# Side-chain replacements in a nanobody designed against DNA gyrase subunit A

The target is DNA gyrase subunit A from Nocardioides sp. 616.

Target sequence: MRDRDSEISASAQLQLARDELLVVEAVEAAASNAHGVLDVLLTSSDAESAVEALQEQFGLTQIQAHVVMDMQFRRVTQIERRKFRERCEALIERIRDIEAQTHRS

Starting nanobody, numbered sequentially along the chain: QVQLVETGGGLVQPGGSLRLSCTASGFTFSYFSVTWYRQAPGKQRELVAVIFGLNGETNYTDSVRGRFTISRDNTKNMVYLQMNSLKPEDTAVYYCNVPSYDSWGQGTQVTVSS

Modelled complex:
């Protein structure tokens, strides 16, 4: 990597991209199933039980469930869902690119 | 949309210290990776430091390693950049960024001058 955004190590760049993807995937998935997410929230007694239910019913990590709990409603609009889907795709491609670079000698 | 606010910039002599702060209005970013970038006049924006959302580990570019420390206080929804042993080459506008949302602040000016 030769640009200024790539001066940190390749392993750190990969970790950053994976952390970003974890968050963006959760938002995209939740926004794409907003009715299901809302049903979980409306039937939960409190935020802690909602976090647990989101993990169980949507296969989310604890961090992802917290991200979904704090998600702005605007994320469920059609344009926002498309933006997050595109961001997921871009991050997946970036991860592949970084991994390909680290395997070259 | 999501707005980040940087504070803490100023004028400082070489060898001095400043602490920058970053937060978001109406948005909790405790689980997000946060980066600091800087841009000097006529230069491209460059990465300075990152704090990872998943494990809280940090990383720095070589030019600031050992002098700058990025940290996070989730109870205050704040990320900090402690800058020690400042040099004239550190003069720039500093920006915090949440890469997952491609969210940036307006920046805070740091000037290191004798």
């Amino acid at each position: 990597m030769r640009d200024r955004d790539s001066e940190i190590s390749a392993s750190a760049q990969l970790q950053l991209a994976r952390d970003e993807l974890l968050v963006v995937e959760a938002v995209e998935a939740a926004a794409s199933n907003a009715h299901g997410v809302l049903d979980v929230l409306l039937t939960s007694s409190d935020a802690e039980s909602a976090v647990e239910a989101l993990q169980e019913q949507f296969g989310l990590t604890q961090i992802q469930a917290h991200v979904v709990m704090d998600m702005q409603f605007r994320r469920v609009t059609q344009i926002e869902r498309r933006k997050f889907r595109e961001r997921c795709e871009a991050l997946i491609e970036r991860i592949r690119d970084i991994e390909a670079q680290t395997h070259r000698s | 949309q999501v707005q980040l606010v940087e504070t803490g910039g100023g004028l400082v002599q070489p060898g001095g210290s400043l602490r920058l702060s970053c937060t978001a209005s109406g948005f909790t970013f405790s689980y997000f990776s946060v980066t600091w970038y800087r841009q000097a006049p006529g230069k491209q924006r460059e990465l300075v430091a990152v704090i990872f959302g998943l494990n809280g580990e940090t990383n720095y570019t070589d030019s600031v390693r050992g002098r700058f420390t990025i940290s996070r206080d989730n109870t205050k929804n704040m990320v900090y950049l402690q800058m020690n042993s400042l040099k004239p080459e550190d003069t720039a506008v500093y920006y915090c960024n949440v890469p997952s949302y491609d969210s940036w602040g307006q920046g805070t000016q740091v000037t290191v001058s004798s």

All structures and outcomes described here are computed rather than measured, and real binding may differ.

## CDR1 and the surface around target Leu16 and Asp19

Given Phe32Leu/Ser33Asp in the first trial, the model expects better binding than for the starting design. Leu32 only grazes target Val23, against which the phenylalanine rested, while Asp33 trades a hydrogen bond to target Asp19 for contact with Leu16 and a close approach of like charges. Binder Asn59 gains a hydrogen bond to target Ser9, but other contacts are lost, leaving the improvement without a clear explanation. This variant becomes the reference, the best design so far, on which further replacements are made.

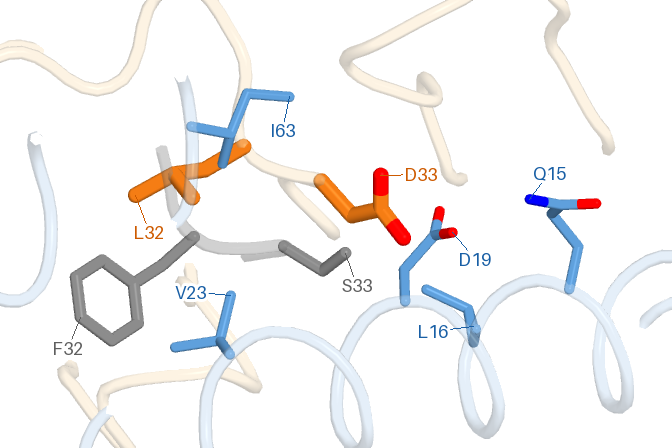
Phe32Leu/Ser33Asp is shown with old side chains in gray, new ones in orange, and target residues, including Leu16, Asp19 and Val23, in blue. Each close-up shows one of several predicted models, with close polar atoms joined by dashes; only those that persist from model to model count as bonds in the text.

Grafting Thr35Glu onto the reference loosens its predicted grip on the target. The glutamate keeps contact with target Leu16 and forms a salt bridge with Arg2. However, the bond to target Ser9 disappears and binder Glu46 approaches the similarly charged target Glu7, costs that may outweigh the new ion pair. Thr35 stays.

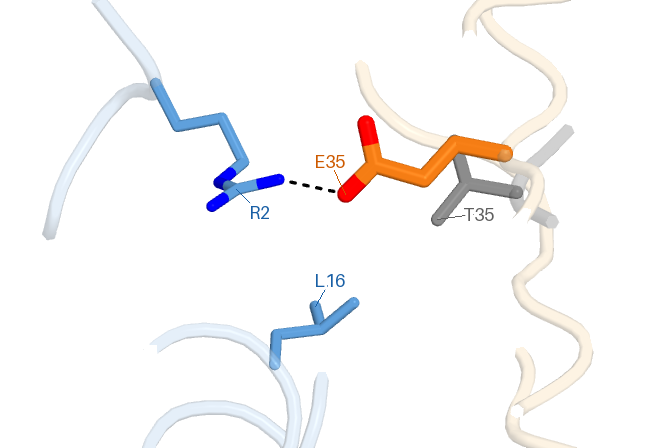
Thr35Glu is shown with target Arg2 and Leu16.

Once Phe29Leu/Asp33Ser is introduced, the modelled interaction strengthens, and both replacements are carried forward. The restored serine hydrogen-bonds to target Asp19, plausibly relieving repulsion, whereas neither side chain at position 29 makes lasting contact. The binder also shifts, bringing its Gly26 backbone, Thr28 and Leu32 against target Gln72, Asp70 and Val23, respectively. Neither replacement can be credited alone.

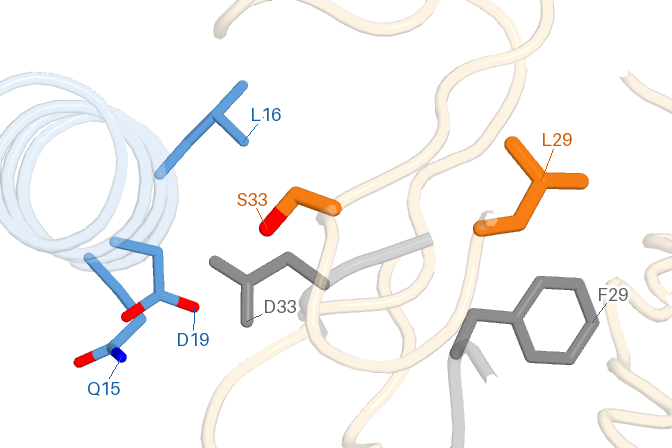
Phe29Leu/Asp33Ser is shown with target Gln15, Leu16 and Asp19.

## The CDR2 face and its neighboring loops

Consider Phe52Tyr/Tyr101Gly. Relative to the reference, predicted affinity is greatly lowered, and the pair is discarded. In the reference, Phe52 of CDR2 lies against target Ala12, Gln15 and Leu16, and Tyr101 of CDR3 against target Arg75 and Phe84. The variant cannot be placed reliably on the target. Adding a hydroxyl at a largely nonpolar patch and removing a packed ring could each contribute.

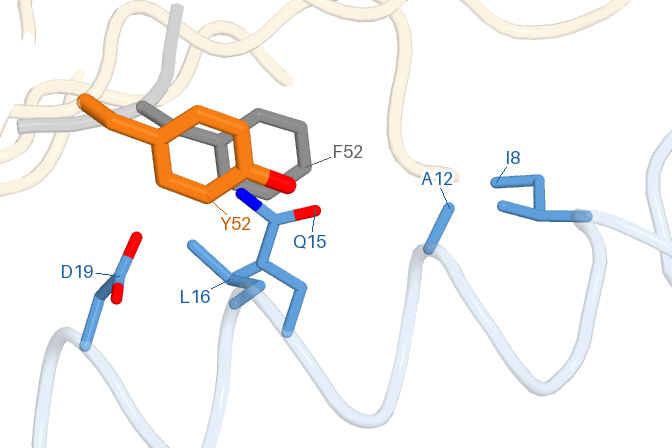
Phe52Tyr is shown with target Ala12, Gln15, Leu16 and Asp19.

The expected effect of Phe27Leu/Asn59Arg is much weaker binding, so the reference stands. Binder Phe27 previously met target Gln72, and Asn59 sat against target Ile8 and Ala12. A long, charged arginine may suit that small nonpolar surface poorly, but no dependable arrangement emerges, and the two replacements cannot be separated.

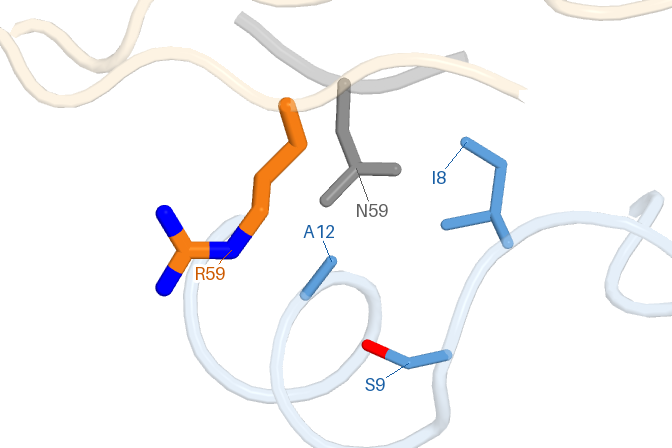
Asn59Arg is shown with target Ile8, Ser9 and Ala12.

In the Ser30Lys variant, computed binding is stronger than in the reference, and the lysine is adopted. Neither side chain at this CDR1 position touches the target consistently. Elsewhere, binder Asn55 gains a hydrogen bond to target Gln15, although binder Glu46 nears target Glu7. The added positive charge might complement the acidic surface from a distance, but direct contacts do not explain the gain.

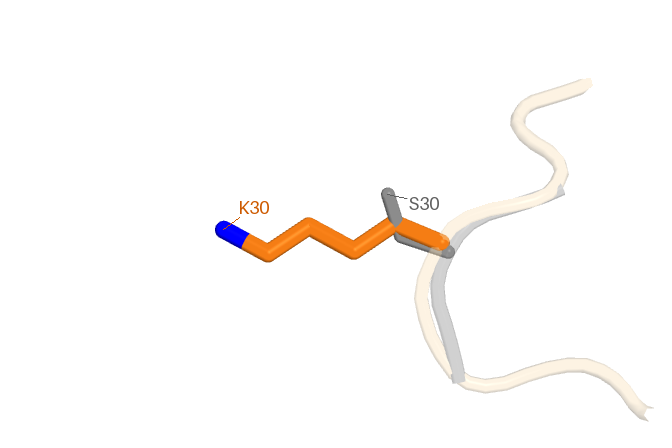
Ser30Lys is shown with no target residue close enough to be drawn.

## The surface around target Val23, Ile63 and Gln72

Given Phe27Lys/Ser100Leu, the model expects sharply diminished binding, and neither replacement is kept. In the reference, Phe27 brushes target Gln72 and Ser100 of CDR3 fits against target Val23. The variant has no well-defined binding mode. Leucine may be too bulky at position 100, though the lysine could also be responsible.

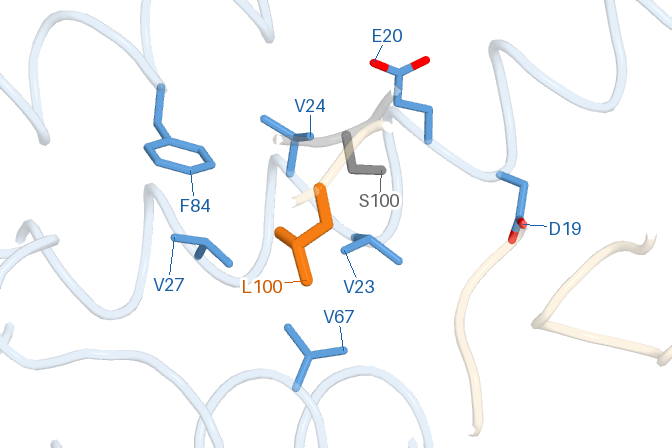
Ser100Leu is shown with target Glu20, Val23, Val24, Val27 and Phe84.

Grafting Tyr31Asn/Leu54Arg onto the reference greatly loosens its modelled grip, and the pair is set aside. Asn31 still reaches target Ile63 but loses the tyrosine's contact with His66. Arg54 forms a salt bridge with target Asp19 while giving up the leucine's contacts with Leu22 and Ile63. The ion pair apparently cannot compensate for the combined loss of packing.

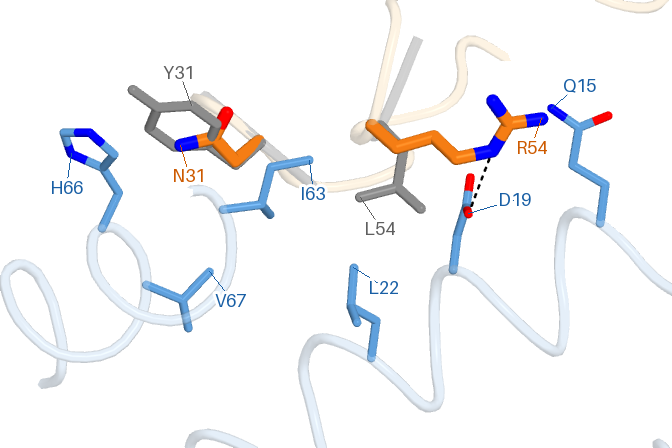
Tyr31Asn/Leu54Arg is shown with target Asp19, Leu22, Ile63 and His66.

Once Phe27Ile is introduced, the predicted interaction weakens, so the reference is unchanged. Isoleucine, like phenylalanine, makes only marginal contact with target Gln72, but binder Val2 no longer rests against that residue. The branched side chain may support this edge of the interface less well than a flat ring.

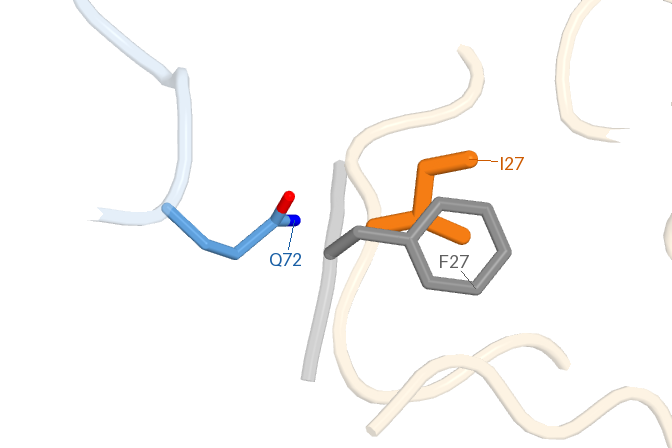
Phe27Ile is shown with target Gln72.

Consider next Ser100Tyr. Computed affinity falls far below that of the reference, and serine is retained. The tyrosine extends beyond target Val23 to Val27, Val67 and Phe84, and its backbone hydrogen-bonds to Arg87. Yet the binder shifts, separating its Tyr101 from target Arg75 and breaking the bond from its Asn55 to target Gln15. Bulk here seems to add local contacts at the expense of the overall fit.

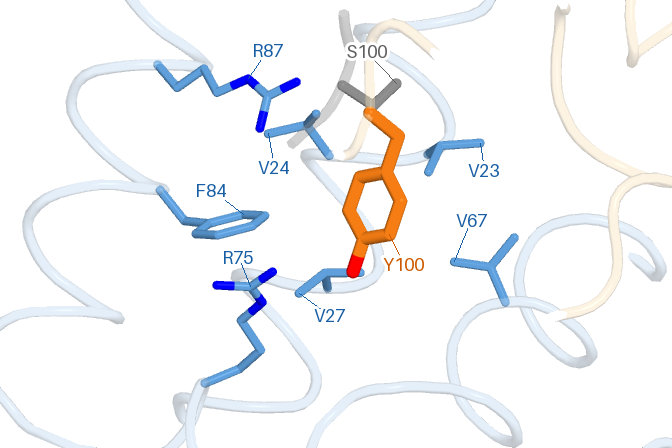
Ser100Tyr is shown with target Val23, Val27, Val67, Phe84 and Arg87.

The expected effect of Gly53Glu/Ser100Lys is far weaker binding, and both replacements are dropped. No reliable complex is obtained, so the explanation rests on the reference. Binder Gly53 lies just within reach of target Asp19, which could repel a glutamate, while Lys100 would bring bulk and charge to the nonpolar target Val23.

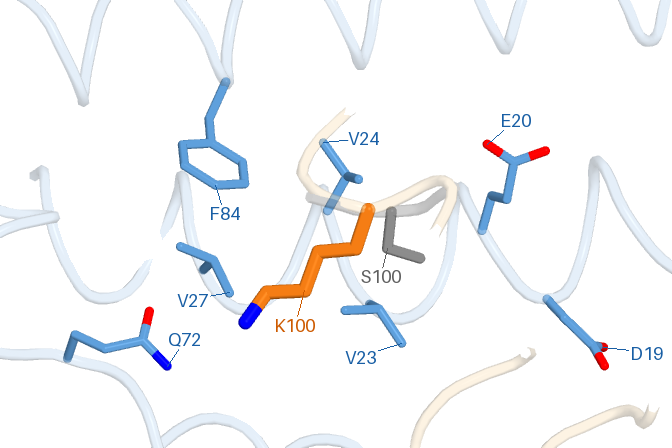
Ser100Lys, with the variant superimposed on the reference pose, is shown with target Asp19, Glu20, Val23 and Phe84.

## The loops along the target helix bearing Leu16 and Glu20

In the Leu54Trp/Glu57Ser variant, predicted binding is weaker than in the reference, which is retained. Trp54 keeps contact with target Ile63 but not Asp19 or Leu22, and position 57 only skirts target Gln15 with either side chain. Binder Asn55 and Thr61 also lose contacts. Together with the arginine variant, this suggests that leucine fits position 54 well, although neither trial isolates it.

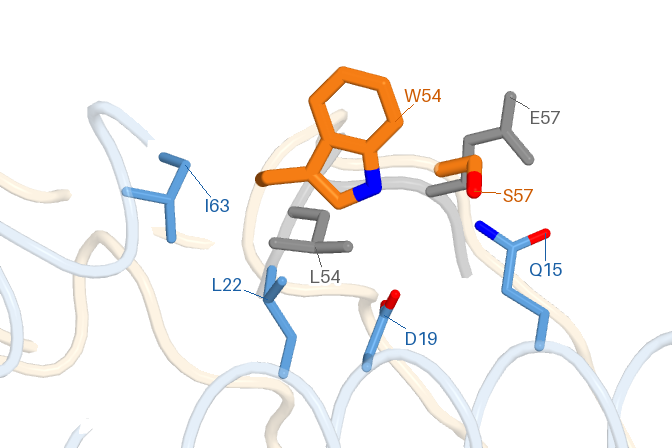
Leu54Trp/Glu57Ser is shown with target Gln15, Asp19, Leu22 and Ile63.

Given Pro99Ile, the model expects greatly diminished binding, so proline stays. Isoleucine preserves contact with target Glu20 and adds Leu16, but the backbone hydrogen bond to target Arg87 disappears, as does contact between binder Tyr101 and target Arg75. Proline's rigid ring may hold CDR3 in a shape that supports both.

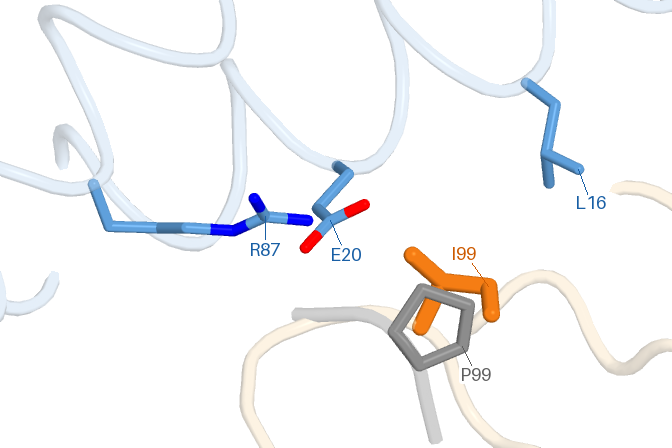
Pro99Ile is shown with target Leu16, Glu20 and Arg87.

Grafting Phe27His/Phe52Leu onto the reference improves its predicted grip, and this variant becomes the reference. His27, a flat but polar ring, settles against target Gln72 and hydrogen-bonds to the backbone of Asp70. The smaller Leu52 loses target Ala12 but keeps Gln15 and Leu16, the latter now also met by binder Val50. These gains appear to outweigh the loss of hydrogen bonds from binder Ser33 and Asn55, though each replacement's share is unknown.

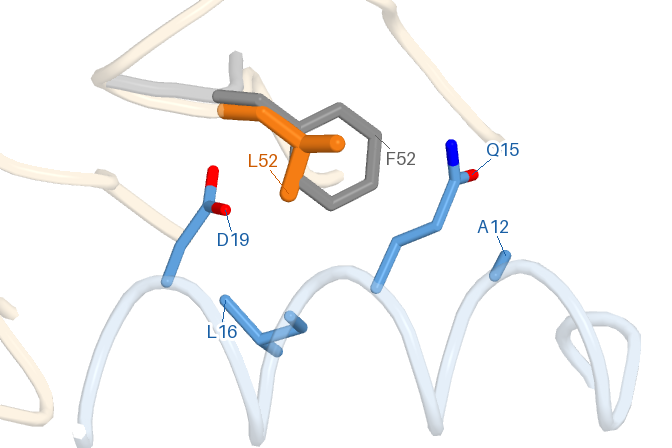
Phe52Leu is shown with target Ala12, Gln15, Leu16 and Asp19.

## CDR3 and the surface around target Phe84 and Arg87

Once Leu52Ile/Pro99Tyr is introduced, the computed interaction weakens severely, and the pair is rejected. Binder Leu52 had rested on target Gln15 and Leu16, and Pro99 had engaged target Glu20 and Arg87, but the variant's placement is uncertain. The result agrees with the earlier cost of removing proline, although Ile52 may contribute.

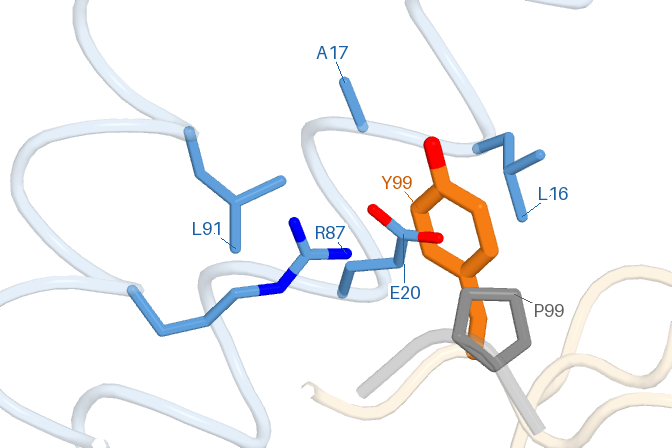
Pro99Tyr, with the variant superimposed on the reference pose, is shown with target Leu16, Glu20, Arg87 and Leu91.

Consider Tyr101Ser. Relative to the reference, predicted affinity is much lower, and tyrosine is kept. Its ring lies against target Arg75 and Phe84, both suitable partners for an aromatic face. Serine is probably too short to reach them, and the model finds no convincing position for the binder.

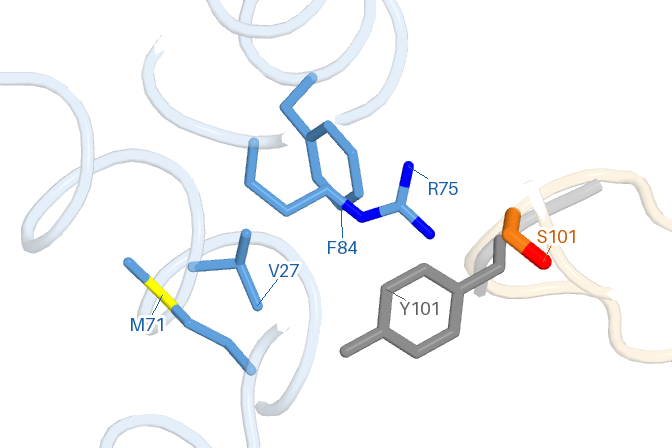
Tyr101Ser is shown with target Val27, Met71, Arg75 and Phe84.

## The interface as a whole

The best design carries Phe27His/Phe29Leu/Ser30Lys/Phe32Leu/Phe52Leu and is predicted to bind far better than the starting nanobody, through a confidently modelled interface.

Final sequence: QVQLVETGGGLVQPGGSLRLSCTASGHTLKYLSVTWYRQAPGKQRELVAVILGLNGETNYTDSVRGRFTISRDNTKNMVYLQMNSLKPEDTAVYYCNVPSYDSWGQGTQVTVSS

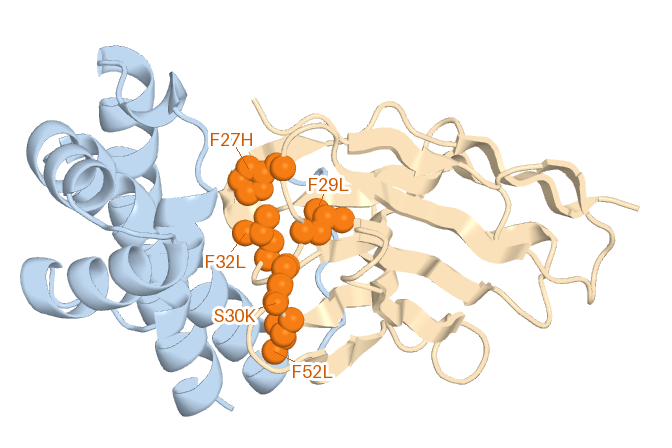
The final complex is shown with the target in pale blue, the binder in pale orange, and side chains that differ from the start as orange spheres.

The predictions most clearly favor a CDR3 with rigid Pro99 beside target Glu20 and Arg87, small Ser100 against target Val23, and aromatic Tyr101 against target Arg75 and Phe84. They also favor Lys30, outside direct contact. Paired replacements give more tentative support to a polar ring at binder position 27 near target Asp70 and Gln72, and to Tyr31 over target Ile63 and His66. Similar evidence supports leucines at binder positions 32, 52 and 54, facing target Val23, Leu16 and Leu22, respectively.

The predictions disfavor enlarging binder position 100, removing Pro99 or the Tyr101 ring, and placing isoleucine at position 27 or glutamate at 35. On this surface, a new salt bridge or a larger side chain is not expected to help if it displaces packing that is already in place.